A phenylalanine on one strand of the target, a bacterial VCBS repeat-containing protein, sat at the heart of this site, with other aromatic rings on either side. An 89-residue minibinder lay across them, presenting strands and a helix. All structures and binding effects here were predicted by a model, and experiments might tell a different story.

Target: MPNEVWTDVPFFGSKGTFFADVTGDGLADLIAVNSNGIIIRRSCESSFGPNEVWSSTAFYGEKSTFFADVNGDGKADAIAVNNNGILVRKAFNN

Starting binder: SELVPFSFPQLDKNGNWVQRELPLRITPKQARKIGRVQQDKARLVIRSGGNVSRAEEKRFLRALARLFREQGIELSPESERELERLLAQ

Co-folded model of the target and the binder:
Amino acid sequence: MPNEVWTDVPFFGSKGTFFADVTGDGLADLIAVNSNGIIIRRSCESSFGPNEVWSSTAFYGEKSTFFADVNGDGKADAIAVNNNGILVRKAFNN
Amino acid sequence: SELVPFSFPQLDKNGNWVQRELPLRITPKQARKIGRVQQDKARLVIRSGGNVSRAEEKRFLRALARLFREQGIELSPESERELERLLAQ
């Protein structure tokens, strides 16, 4: 199957599109979770900025994916709910 | 504002996690408020090991619906019907 190609456009993730403060600046960022990684757009005042790589490797849940700050560092972490447990991936510094 | 296919995990009546999607046109301020509701749910999911009751699930879904109304986030008629169906489960 051909992969989806970015051509002008909508910000979305094939494994889900989410809102959370993954940068720690107090503003919710757009988060696109794909099969090969995670892309974000930072919030800026009244708009969203350009695409940035948040994770260059796949991370999403078999059952569901959430974003929340679970380790108290002020940045939302990725949470994968799987059949055999819950995994957490900490926010990277970009 | 941006048009975003907002995803949210939802526990259905059979105990299966389903990833739902609602197209929303939102500003960064609105996204922050939605994110807070989803963050609260995520923390419950972690504390409970994924054992969220139907009452808890509906509480978060109602909170999300209430927030859309309070923030003036417009839903299409199709999205409103879908949200009502989910609340009725």

That central ring, the target's Phe19, was surrounded by the binder's Val4, Phe6, Ile26, Ala31 and Ile34. The binder's first strand paired with target Thr17, and its Pro9, Trp17, Lys41, Ala42 and Val45 gathered around target Phe66. Each step edited the baseline, the best design up to that point.

The first step, p.Pro23Glu, was predicted to be beneficial and became the baseline. Neither residue at this position in the binder's second strand touched the target steadily. Elsewhere, the binder's Glu2 and Ile26 left target Phe48, and its Gln19 lost a hydrogen bond to target Lys15. The contacts did not explain the gain, though removing a proline, which fits poorly in most strands, may have helped the fold.

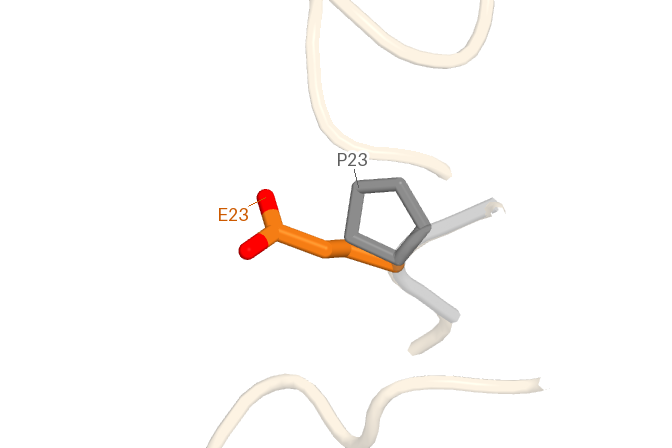
The binder's p.Pro23Glu, with the old side chain gray and the new one orange; target residues, blue in the close-ups, are too distant to appear here. In every panel, a dashed line is a polar contact in that particular model; a bond that most other predictions lack is treated as absent in the text.

Next, p.Phe6Tyr with p.Arg43Gln gave a much poorer predicted binder. Tyr6 still lay against target Phe19, but Gln43 only grazed target Asp69, whose backbone had accepted a hydrogen bond from the arginine. That lost bond, or a hydroxyl introduced into a nonpolar cluster, could have been responsible.

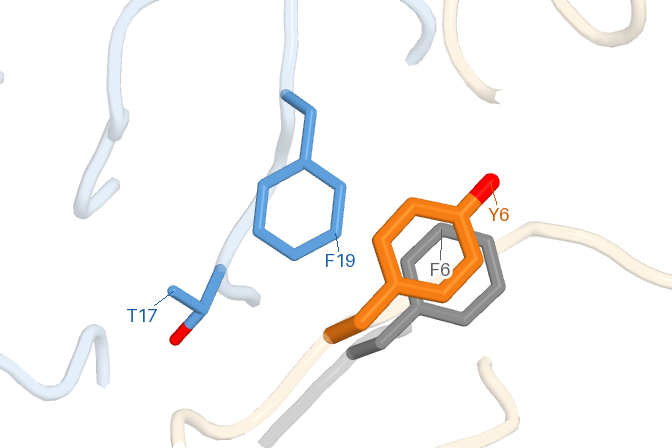
The binder's p.Phe6Tyr beside target Thr17 and Phe19.

With p.Ile26Leu alone, the design ranked far lower. Both isomers packed against target Phe19, so the contacts offered no explanation. Isoleucine's β-branch generally suits a strand, and its shape may have mattered here.

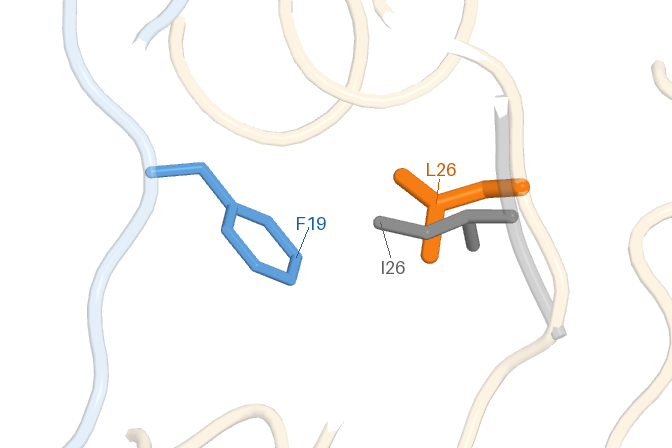
The binder's p.Ile26Leu next to target Phe19.

The edit p.Ala31Leu was predicted to be strongly deleterious. From the binder's first helix, alanine had reached only target Phe19, while leucine also met Ala28, Asp29, Leu30 and Phe48. However, binder Gln39 lost its hydrogen bond to target Asp69, and binder Lys41 came off target Phe66. Accommodating the branched side chain may have shifted the helix.

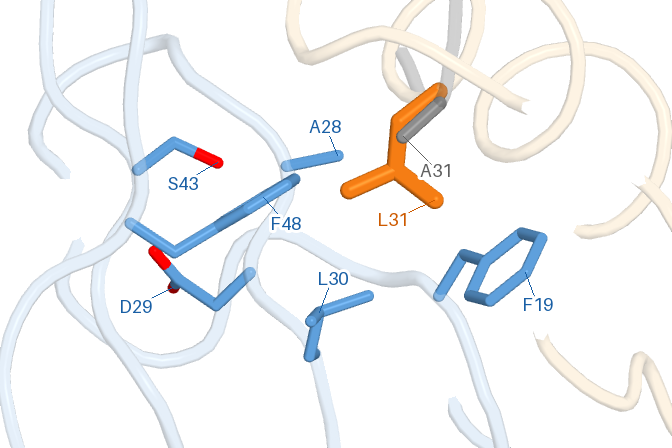
The binder's p.Ala31Leu among target Phe19, Ala28, Asp29, Leu30, Ser43 and Phe48.

Combining p.Phe6Lys, p.Gln19Arg and p.Val37Pro was predicted to be very harmful. The variant could not be placed reliably on the target, so its contacts were unknown. Lysine put a charge where a ring had met target Phe19, and proline risked breaking the first helix at a position with no steady target contact. Either was a plausible cause.

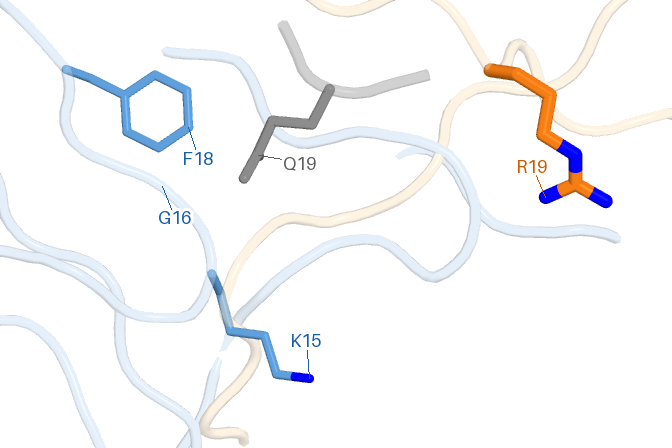
The binder's p.Gln19Arg near target Lys15, Gly16 and Phe18, with the variant superposed on the earlier design's pose.

Pairing p.Gln19Arg with p.Ile46Leu produced a better predicted binder, and both edits were carried forward. Glutamine had only brushed the target, whereas the longer arginine lay along its Lys15 and Gly16 and hydrogen-bonded to the backbone of Ser14 and Lys15. Leu46 traded target Ile79 for the similarly nonpolar Val70 and Ile86. Either edit could have helped, and arginine now seemed an unlikely culprit in the preceding step.

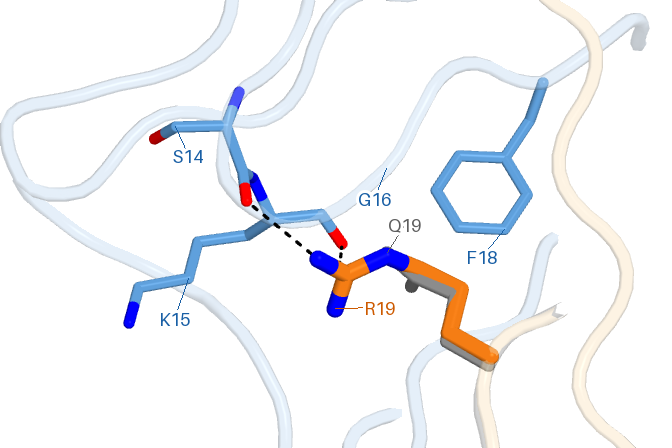
The binder's p.Gln19Arg with target Ser14, Lys15, Gly16 and Phe18.

A step combining p.Pro28Met, p.Ala31Phe and p.Gln39Val ranked far lower. No trustworthy arrangement of the complex emerged. In the baseline, Pro28 had rested on the target loop around Ser46 to Phe48, Ala31 on target Phe19, and Gln39 on target Ala68, with a hydrogen bond to Asp69. Changing all these footholds together may have unseated the helix.

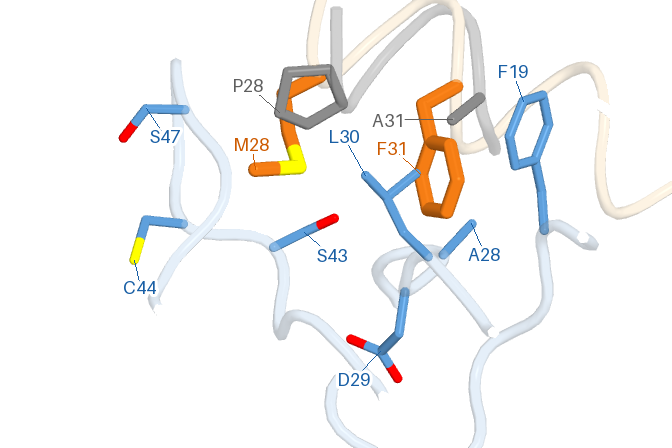
The binder's p.Pro28Met and p.Ala31Phe, superposed on the earlier design's pose, with target Phe19, Ala28, Asp29, Leu30, Ser43, Cys44 and Ser47.

Together, p.Pro5Ile, p.Arg32Asn and p.Asp40Glu were predicted to be helpful, and they entered the baseline. Pro5 had rested on target Thr17. Ile5 packed against target Pro10 and Phe12, paired its backbone with that of Phe11, and hydrogen-bonded to Thr17. Proline lacks a backbone NH, so replacing it plausibly improved strand pairing. Asn32 packed on target Ala28 and bonded to its backbone, where arginine had made only glancing contact, while position 40 stayed clear of the target. Binder Leu3 also gained contact with target Asp8 and Pro10, although binder Gln39 lost its bond to Asp69. No edit could be credited individually.

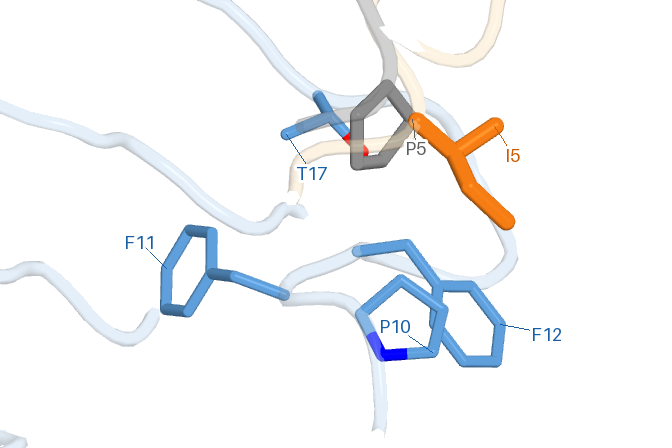
The binder's p.Pro5Ile with target Pro10, Phe11, Phe12 and Thr17.

Introducing p.Thr27Phe and p.Asn32Trp made a far poorer predicted binder. Thr27 had grazed target Phe48 and Asn32 had bonded to target Ala28, but neither new ring found a steady partner. The salt bridge from binder Arg25 to target Asp8 also disappeared, as did the contact of binder Leu46 with target Ile86. Polar interactions had apparently been exchanged for unused hydrophobic bulk.

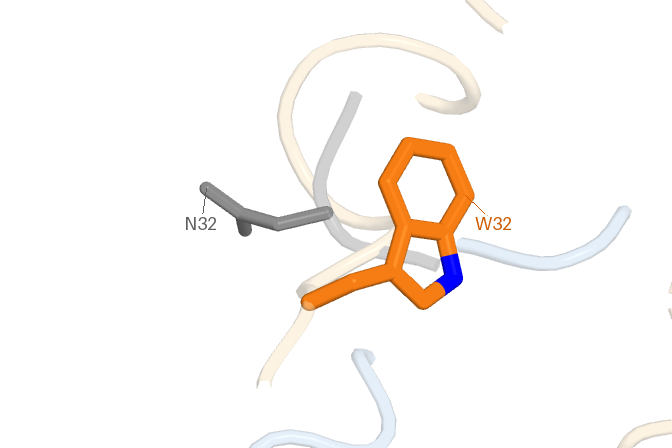
The binder's p.Asn32Trp, with the old binder superposed on the new pose and no target residue near enough to draw.

The set p.Glu2Leu, p.Val4Ile and p.Pro28Lys was predicted to be deleterious. Leu2 kept target Phe48 and added Leu30, but gave up glutamate's salt bridge to target Arg41. Ile4 added target Phe11 to valine's partners, Phe19 and Leu30. Lys28 let go of target Ser47 and bonded to the backbone of Cys44 and Glu45. The lost charge pair may have outweighed these additions.

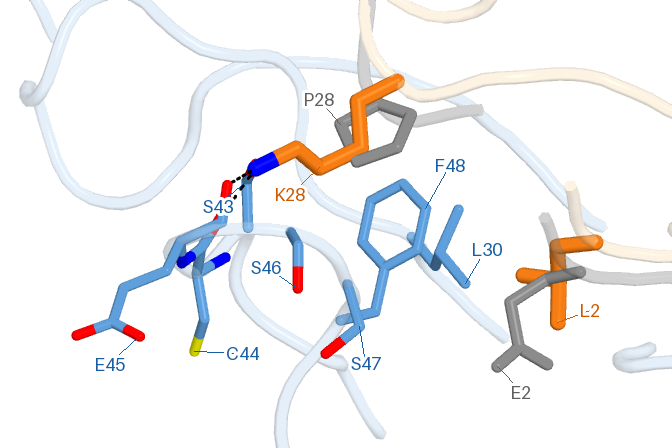
The binder's p.Pro28Lys and p.Glu2Leu with target Leu30, Ser43, Cys44, Glu45, Ser46, Ser47 and Phe48.

With p.Ser7Gly and p.Arg20Met, the design ranked lower. Ser7 had packed along target Gly16, Thr17 and Phe18, bonding to the Thr17 backbone through both its own backbone and its hydroxyl. Glycine, flexible and without a side chain, kept only a faint touch there. Since position 20 had no steady target contact before or after, losing serine was the likelier cause.

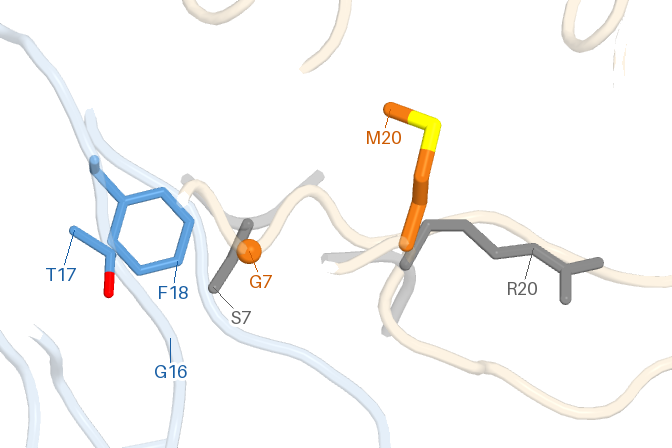
The binder's p.Ser7Gly and p.Arg20Met with target Gly16, Thr17 and Phe18.

The pair p.Pro28Ala and p.Pro77Arg was predicted to be neutral, leaving the baseline unchanged. Alanine retained proline's contacts with target Ser46 and Phe48 and lost Ser47, while position 77, in the binder's third helix, remained off the interface. The proline ring at position 28 therefore seemed dispensable.

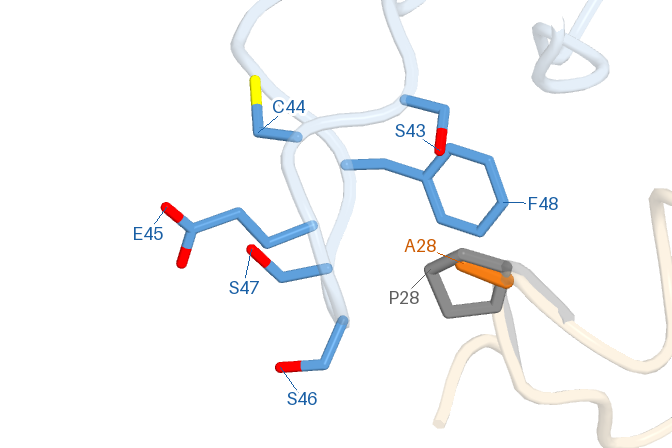
The binder's p.Pro28Ala against target Ser43, Cys44, Glu45, Ser46, Ser47 and Phe48.

Making p.Gly35Val with p.Ser76Val left the ranking about level, and neither edit was kept. Glycine had scarcely reached target Phe19, whereas Val35 packed against Phe19, Ala20 and Ala28, and binder Gln39 recovered its bond to target Asp69. Position 76 had no steady partner either way. There was apparently room for valine at position 35, but the extra packing brought no net predicted gain.

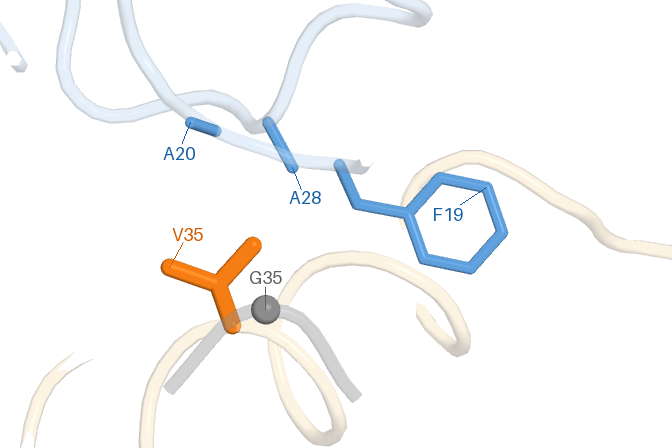
The binder's p.Gly35Val with target Phe19, Ala20 and Ala28.

The edits p.Arg25Lys and p.Val45Tyr were predicted to be harmful. Lysine kept the positive charge but not the salt bridge to target Asp8, perhaps for want of arginine's reach. Tyr45 stayed on target Phe66 and added Val81, yet the binder's Pro9 and Trp17 both left Phe66, suggesting that the larger ring crowded them out. New hydrogen bonds from the binder's Ser7 and Gln38 did not make up the difference.

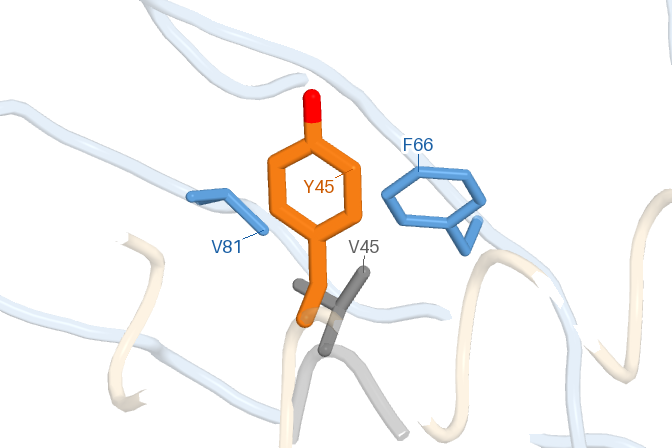
The binder's p.Val45Tyr with target Phe66 and Val81.

The combination of p.Ala31Met and p.Leu75Phe was predicted to be harmless, but was not adopted. Position 75 stayed away from the target. Met31 extended alanine's contact with target Phe19 to Ala28, Asp29, Leu30 and Phe48, just as leucine had, but without the losses elsewhere. Its unbranched, flexible chain may have fitted more easily, although the baseline had also changed since leucine was tried.

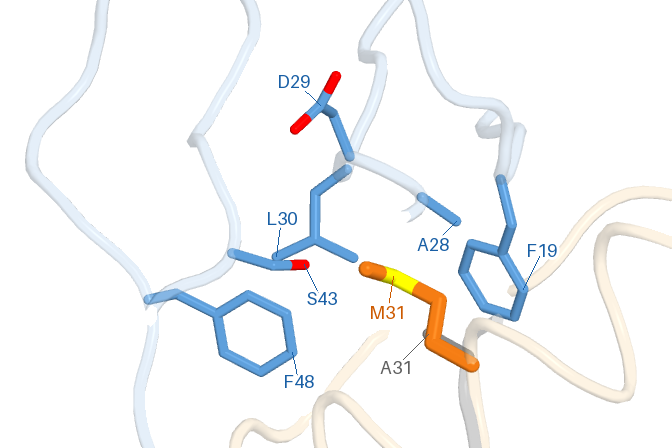
The binder's p.Ala31Met among target Phe19, Ala28, Asp29, Leu30, Ser43 and Phe48.

A step with p.Ser7Trp and p.Leu24Ala yielded a poorer predicted binder. Trp7 lay on target Lys15 and Gly16 and had none of serine's bonds to Thr17. Position 24 went from grazing target Phe19 to grazing target Trp6. Binder Val4 left target Phe19, and binder Pro9 left target Ser64 and Phe66, suggesting a displaced first strand. As with glycine, the lower rank accompanied loss of the Thr17 pairing, though neither replacement was tested alone.

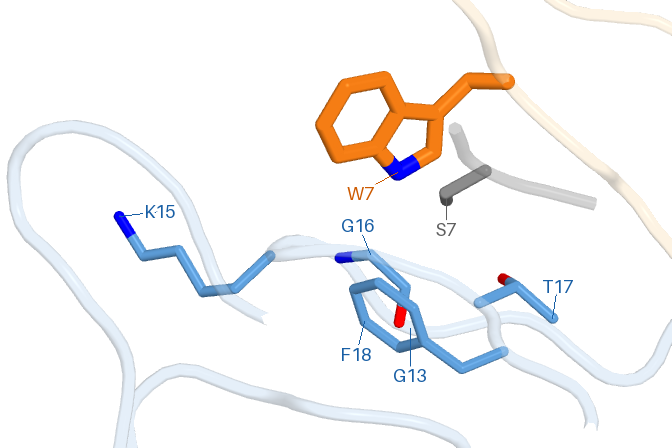
The binder's p.Ser7Trp with target Gly13, Lys15, Gly16, Thr17 and Phe18.

The best design overall carried p.Pro5Ile, p.Gln19Arg, p.Pro23Glu, p.Arg32Asn, p.Asp40Glu and p.Ile46Leu. It was a far better predicted binder than the start, with a confidently modelled interface.

Final binder: SELVIFSFPQLDKNGNWVRRELELRITPKQANKIGRVQQEKARLVLRSGGNVSRAEEKRFLRALARLFREQGIELSPESERELERLLAQ

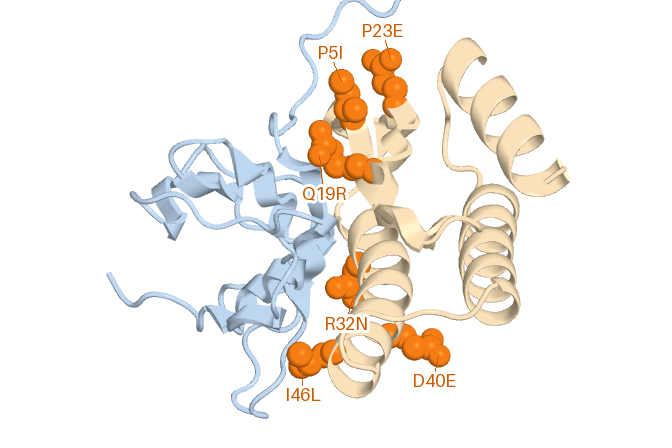
The whole final complex, target pale blue and binder pale orange, with side chains that differ from the start as orange spheres.

The predictions favored a binder strand paired with target Phe11 and Thr17, with a strand-forming residue such as isoleucine at position 5 and a small hydrogen-bonding serine at 7. Around target Phe19 they favored closely fitting nonpolar binder residues: Val4, Phe6, Ile34, isoleucine rather than leucine at 26, and alanine or methionine at 31. Target Phe66 was best covered by the binder's Pro9, Trp17, Lys41, Ala42 and a compact Val45, with Leu46 nearby, while proline or alanine at 28 suited the target's Phe48 loop. At the rim, the favored designs paired binder Glu2 with target Arg41 and binder Arg25 with target Asp8, and offered Arg19 and Asn32 to the target's backbone. The predictions argued against breaking those polar links, putting polar groups at binder position 6, or adding bulk that displaced neighbors or found no partner.